# Varying a nanobody against ribonuclease Sa

The target is bacterial guanyl-specific ribonuclease Sa.

Target sequence: MLAAGALAVTPGWARGPAIQDVGSVALAELPSEAQTTDRLIRAGGPFPYPKDGTVFGNRERLLPIKPRGHYREYTVKTPGARDRGARRIVCGGRPPTRPETCFYTGDHYASFRRIVY

Starting nanobody, numbered sequentially: QVQLVESGGGLVQPGGSLRLSCVASGFTDDDDDYYSMGWFRQAPGKEREGLSRILLDGSTYTSYSDSVKGRFTISRDNAKNTVYLQMNSLKPEDTAVYYCARGYSGSLRVEGVDYWGQGTQVTVSS

Backbone model:
């Protein structure tokens, strides 16, 4: 006996790119400064910049859509630069020291690639 | 109190050049490498489009849209809190209101902009 009327339930709140549709990069292929930042994130700091560990809003919707407060950003040092430069890691998930996913930007939040470990 | 003021617009013949300036004032951030500035434009009946961005932090990072790459050059003078757009080889299609922009993102998307100037008109016409 076949059940009639099976409903397809698609979550209507899932907007933005799927995680697999964001390009990817291996941690080992990123600059050594990104590897240093990854270690600090997992250690819980200390961080060299006051803005490290602050909430990233994903306002441009370039990352998977998540509740407010899901993403935090961290500086990746640019060699030779006196200031923070354009390089960042953005991680999402709880706790911050064991994030679900992290993303790298080399262009000041204009594009991201998912970090593969 | 924060303000972005553009200048340097006007009427120019095709093939000509203009240099736009944007003076920023009232911005006092503890983390001044957090922001970028840039130029957008809006022609009549069209959406506002991003042209170029530059970081405020002394880095040489810049970006350009394909429509202006090679013809327009963004630069800055930190001592004057000023960002410039040098526009060369101007075409009638470049006619628009040009807006100075400041925001957290280095992208050319309007969603990355936090502050806009009032705009300066550029008209390319014979």
């Amino acid at each position: 006996m076949l059940a009639a009327g099976a409903l397809a339930v698609t979550p209507g709140w899932a907007r933005g790119p799927a995680i697999q549709d964001v390009g990817s990069v291996a941690l080992a292929e990123l600059p050594s400064e990104a590897q240093t930042t990854d270690r600090l994130i997992r250690a819980g700091g200390p961080f060299p910049y006051p803005k490290d560990g602050t909430v990233f809003g994903n306002r441009e919707r370039l990352l998977p859509i998540k509740p407010r407060g899901h993403y935090r950003e961290y500086t990746v040092k640019t060699p030779g630069a006196r200031d923070r430069g354009a390089r960042r890691i953005v991680c999402g998930g709880r706790p911050p020291t064991r994030p679900e996913t992290c993303f790298y930007t080399g262009d000041h939040y204009a594009s991201f690639r998912r970090i593969v470990y | 109190q924060v303000q972005l003021v553009e200048s340097g617009g006007g009427l120019v013949q095709p093939g000509g050049s203009l240099r736009l300036s944007c003076v920023a004032s009232g911005f006092t951030d503890d983390d001044d490498d957090y922001y970028s500035m840039g130029w957008f434009r809006q022609a009549p009946g069209k959406e506002r489009e991003g042209l170029s961005r530059i970081l405020l932090d002394g880095s040489t990072y810049t970006s350009y849209s394909d429509s202006v790459k090679g013809r327009f050059t963004i630069s800055r003078d930190n001592a004057k809190n000023t960002v410039y757009l040098q526009m060369n080889s101007l075409k009638p299609e470049d006619t628009a209101v040009y807006y100075c922009a400041r925001g957290y993102s280095g992208s050319l998307r309007v969603e990355g902009v936090d502050y806009w100037g009032q705009g300066t008109q550029v008209t390319v016409s014979s």

All structures and binding outcomes here are computed predictions, not measurements.

Step 1. Are p.Asp33Thr and p.Ser107Lys worth making in the binder? Prediction: Probably not; binding is expected to fall sharply. Asp33 only grazes the target, while Ser107 hydrogen-bonds to target Glu60 and rests against Ala110. The variant has no reliable binding position. Lysine might be too long for that spot despite its suitable charge, but the two changes cannot be separated here. The starting design remains the template, the best design so far.

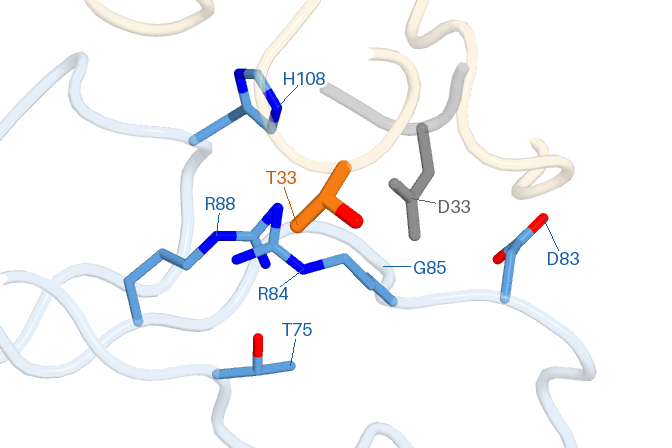
p.Asp33Thr overlaid on the template's pose near target Arg84, Arg88 and His108, with the old side chain gray, the new one orange and target residues blue. These views use one predicted model apiece and draw its polar contacts as dashes; the text counts only contacts that most of the models share.

Step 2. What do p.Ser36Asp and p.Glu111Ser do to binding? Prediction: Improvement. Ser36 has no steady partner, whereas Asp36 lies against target His108 and hydrogen-bonds to it, a natural pairing for a carboxylate and a histidine ring. Position 111 trades a backbone hydrogen bond to target Arg59 for a hydrogen bond and close contact with Glu60. Either change could be responsible, and both enter the template.

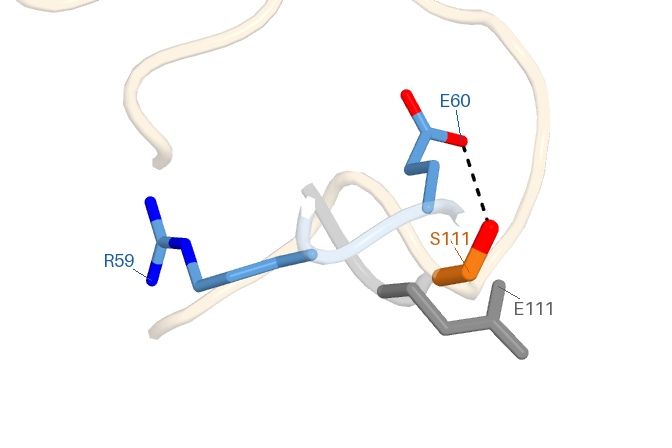
p.Glu111Ser beside target Arg59 and Glu60.

Step 3. Which binds more tightly, the template or a variant with p.Tyr34Thr and p.Tyr61Thr? Prediction: The template, by far. Tyr34 leans on target Lys51 and hydrogen-bonds to Arg84, while Tyr61 covers target Ala86 and Asp107. Thr34 instead makes a backbone hydrogen bond to target His108, and Thr61 hardly reaches Ala86. Threonine is probably too short to replace one or both rings.

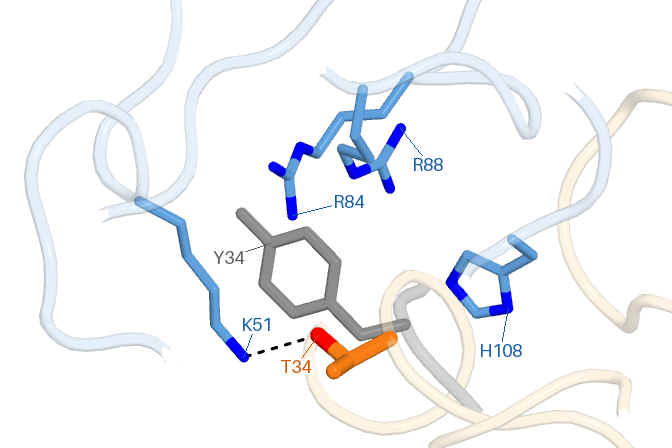
p.Tyr34Thr with target Lys51, Arg84, Arg88 and His108.

Step 4. Would p.Arg109Gly with p.Ser111His leave binding unaffected? Prediction: No, it is expected to drop steeply. Arg109 forms a salt bridge with target Glu60, lies against Leu62 and hydrogen-bonds to the backbone of Ala110. Binder Ser111 also holds Glu60. The model cannot place the variant with confidence. Glycine has no side chain to take over arginine's jobs, though the histidine may contribute too.

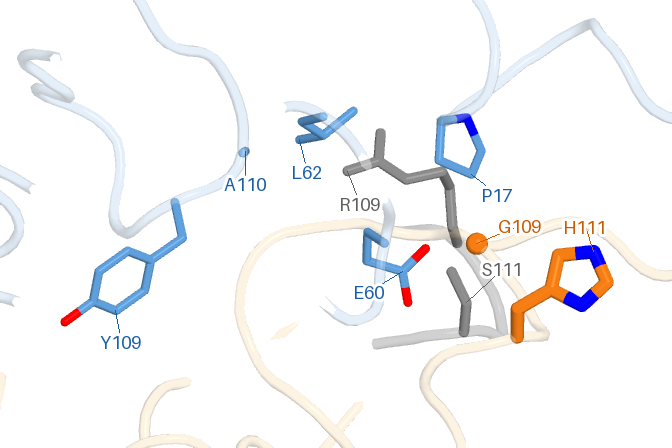
p.Arg109Gly and p.Ser111His near target Glu60, Leu62 and Ala110.

Step 5. Is p.Gly106Ser worth a try? Prediction: Probably, yes; a gain in binding is predicted. Both residues make the same backbone-to-backbone hydrogen bond with target His108. Elsewhere, binder Thr60 gains a hydrogen bond to target Asp83, while binder Asp57 and Gly58 lose theirs to target Gly85 and Asp83, respectively. These contacts do not clearly explain the gain. Ser106 joins the template.

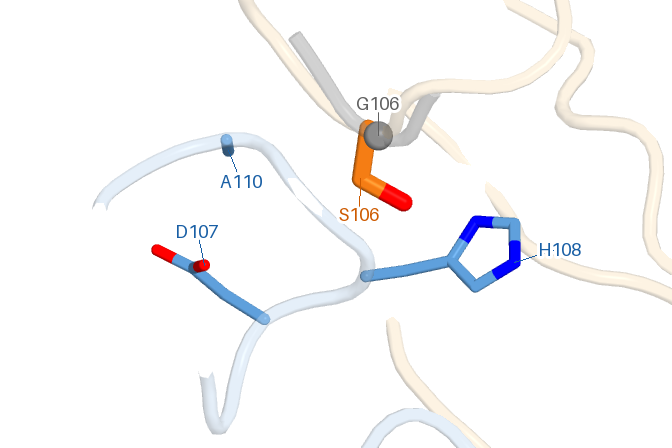
p.Gly106Ser with target Asp107, His108 and Ala110.

Step 6. What word sums up the effect of p.Tyr34Glu plus p.Ser105Tyr on binding? Prediction: Decline, and a large one. In this template Tyr34 rests on target Asp83 and Arg84, while Ser105 hydrogen-bonds to target Glu60 and touches Tyr109. No dependable complex emerges for the variant. A negative charge near Asp83 could be unwelcome, as could a bulky ring in place of serine.

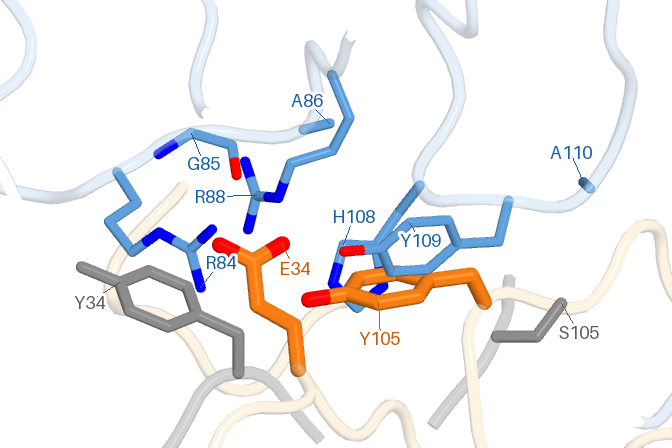
p.Tyr34Glu and p.Ser105Tyr overlaid on the template's pose near target Arg84, His108 and Tyr109.

Step 7. Between the template and a variant carrying p.Ser105Gln and p.Ser107Ile, which holds the target more tightly? Prediction: The template, by a wide margin. Both serines hydrogen-bond to target Glu60. The variant sits differently, with Gln105 bonding to the backbone of target Val55 and Gly57 and contacting Phe56, His108 and Tyr109. Binder Ile107, which has no hydroxyl to offer, only brushes Glu60. The new contacts apparently do not make up for the old arrangement.

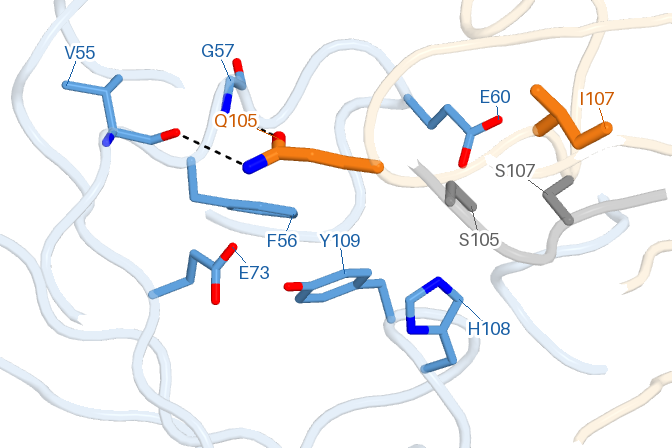
p.Ser105Gln and p.Ser107Ile with target Val55, Phe56, Gly57, Glu60 and Tyr109.

Step 8. Is it true that p.Tyr34Trp and p.Ser106Tyr make no difference to binding? Prediction: No, modelled binding falls a long way. Tyr34 lies on target Asp83 and Arg84, and Ser106 pairs its backbone with that of target His108. The variant finds no convincing fit. Both changes add bulk, so crowding at either site is plausible.

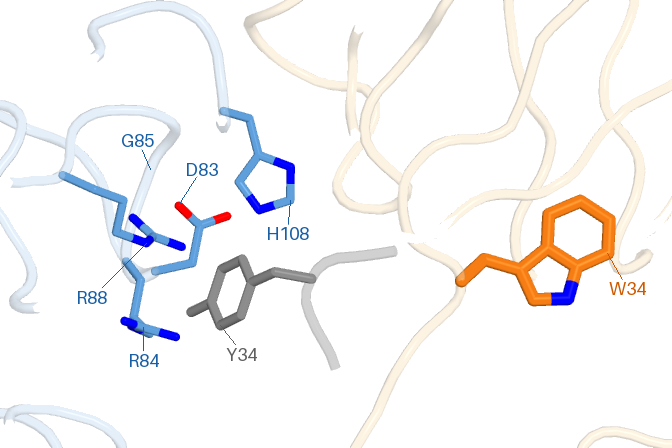
p.Tyr34Trp overlaid on the template's pose near target Asp83, Arg84 and Arg88.

Step 9. Is p.Ser107Lys worthwhile on its own? Prediction: Probably not; much weaker binding is expected. Serine fits against target Ala110 and hydrogen-bonds to Glu60, whereas the lysine variant has no trustworthy placement. Fit seems to matter more here than an opposite charge, and this change alone could account for step 1.

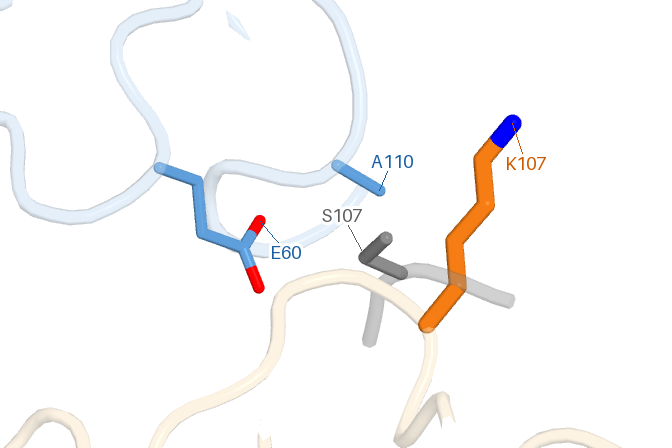
p.Ser107Lys beside target Glu60 and Ala110.

Step 10. What effect does p.Ser111Glu have on binding? Prediction: None, essentially. Ser111 hydrogen-bonds to target Glu60, which the restored glutamate scarcely touches, while binder Tyr104 gains contact with Glu60. This partial reversal points to Asp36 as the likelier source of the gain in step 2, although the template has since changed. Ser111 stays.

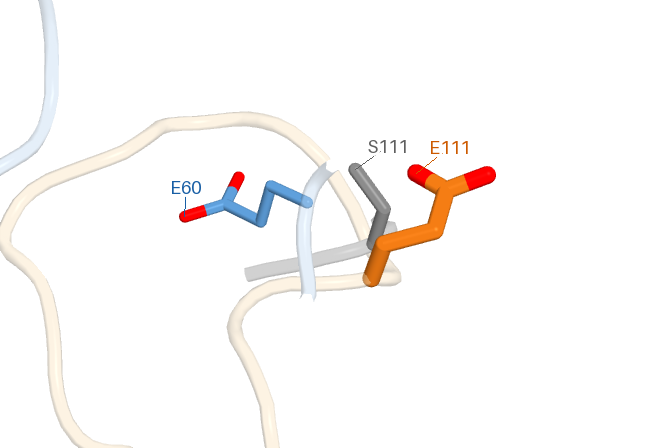
p.Ser111Glu beside target Glu60.

Step 11. Which is the tighter binder, the variant with p.Thr60Val and p.Ser106Arg or the template? Prediction: The template, by a long way. Thr60 hydrogen-bonds to target Asp83 and sits against Gly85 and Ala86, while Ser106 makes its backbone bond to target His108. The variant's position is uncertain. Valine lacks threonine's hydroxyl, and arginine may be too large to allow the backbone pairing.

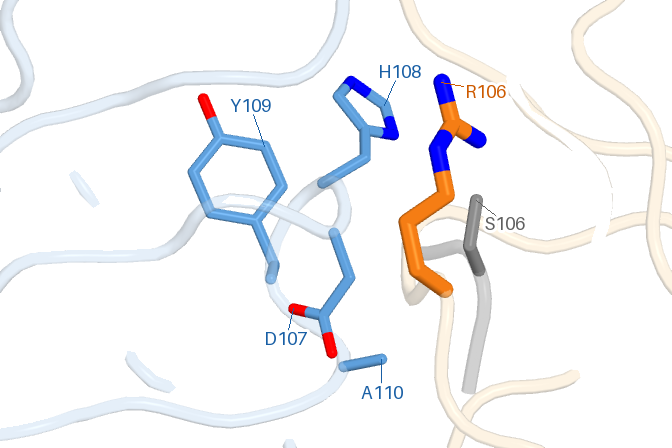
p.Ser106Arg overlaid on the template's pose near target Asp107, His108, Tyr109 and Ala110.

Step 12. Would binding stay the same with p.Leu56Asp? Prediction: No, a large drop is expected. Leu56 only just meets target Asp83, yet the variant cannot be placed reliably. Repulsion is a likely reason, since the change adds a carboxylate where binder Asp57 already lies near the acidic Asp83.

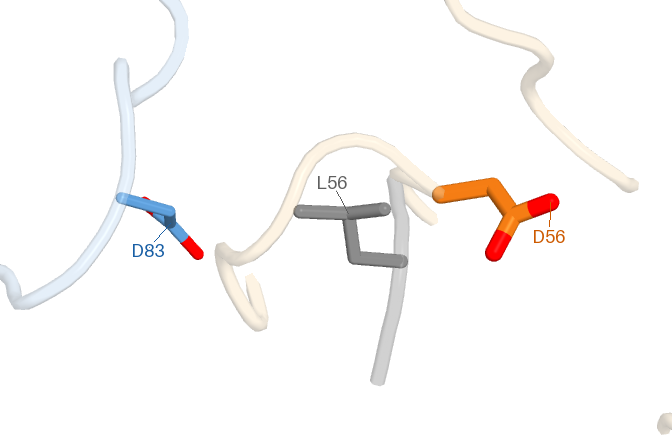
p.Leu56Asp overlaid on the template's pose beside target Asp83.

Step 13. Would p.Arg109Lys with p.Ser111Met pay off? Prediction: Probably not; binding is predicted to fall. Lys109 keeps the charge but loses arginine's salt bridge and hydrogen bond, only skimming target Glu60 and Leu62. Met111 contacts target Arg59 and Glu60, exchanging serine's hydrogen bond to Glu60 for a backbone bond to Arg59. Binder Thr60 also loses its bond to target Asp83. Arginine's broad, branched tip may be what matters, though neither change is tested alone.

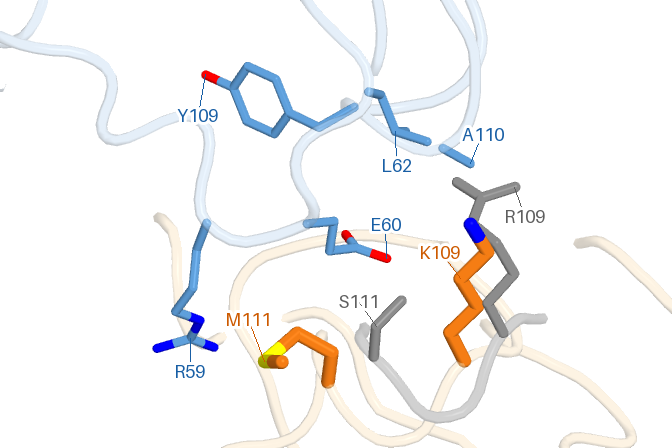
p.Arg109Lys and p.Ser111Met with target Arg59, Glu60, Leu62 and Ala110.

Step 14. What verdict describes binding after p.Leu56Tyr and p.Gly112Ala? Prediction: Improvement. Where leucine hardly reaches the target, Tyr56 lies across target Asp83 and Gly85 and hydrogen-bonds to Arg88. Ala112 loses glycine's backbone bond to target Glu60, and binder Ser105 and Ser107 lose their bonds to it too. Binder Asp33 also comes near the like-charged target Glu73. Tyrosine's ring and hydroxyl plausibly outweigh these costs, but alanine's share is unknown. Both changes enter the template.

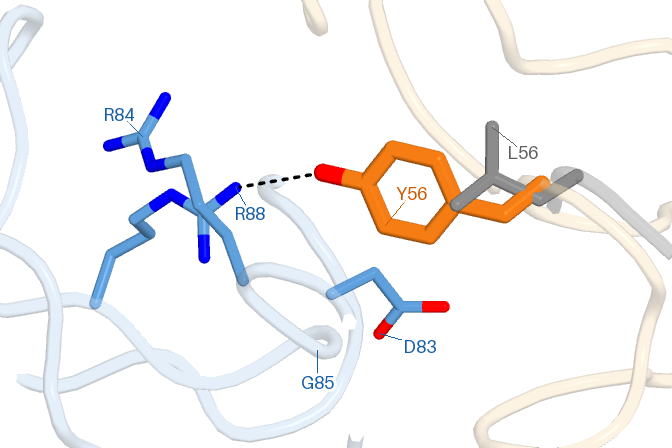
p.Leu56Tyr with target Asp83, Arg84, Gly85 and Arg88.

Step 15. Does the template or a variant with p.Tyr61Arg and p.Ser105Thr bind more tightly? Prediction: The template does, by a large margin. Tyr61 rests on target Ala86 and Asp107, and Ser105 on target Tyr109. The variant yields no well-defined complex. Arginine may be a poor substitute for the ring even beside an aspartate, or threonine's extra methyl may crowd its site.

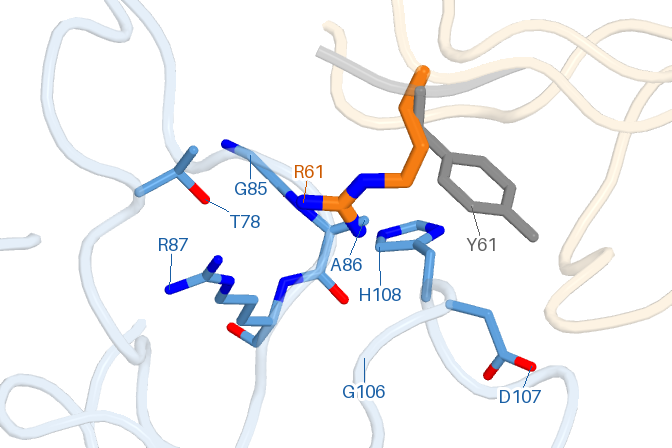
p.Tyr61Arg overlaid on the template's pose near target Ala86, Arg87 and Asp107.

The best design in the series comes from step 14. It carries p.Ser36Asp, p.Leu56Tyr, p.Gly106Ser, p.Glu111Ser and p.Gly112Ala, has a confidently modelled interface and is predicted to bind far better than the start.

Final sequence: QVQLVESGGGLVQPGGSLRLSCVASGFTDDDDDYYDMGWFRQAPGKEREGLSRILYDGSTYTSYSDSVKGRFTISRDNAKNTVYLQMNSLKPEDTAVYYCARGYSSSLRVSAVDYWGQGTQVTVSS

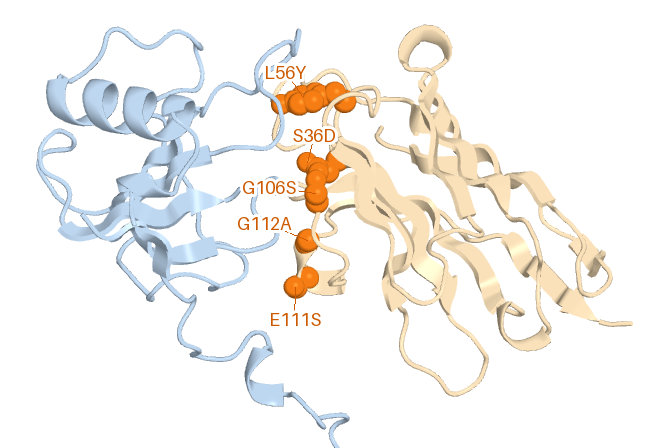
The whole final complex, with the target pale blue, the binder pale orange and side chains that differ from the start as orange spheres.

So what does this target want? Around target Arg59 and Glu60, the predictions favor a binder with Arg109 forming a salt bridge to Glu60, supported by the untested Tyr104 and Asp114. Binder position 111 accepts serine or glutamate. Along target His108 to Ala110, they favor binder Asp36 and small serines at 105, 106 and 107. Around target Asp83 to Arg88, they favor tyrosines at binder positions 56 and 61, with Thr60 supplying a hydrogen bond.

The clearest things to avoid in the binder are lysine at 107 and aspartate at 56, each predicted to be very costly alone. Paired changes also argue, less directly, against enlarging the serines at 105 and 106 or replacing Tyr34, Tyr61 or Arg109.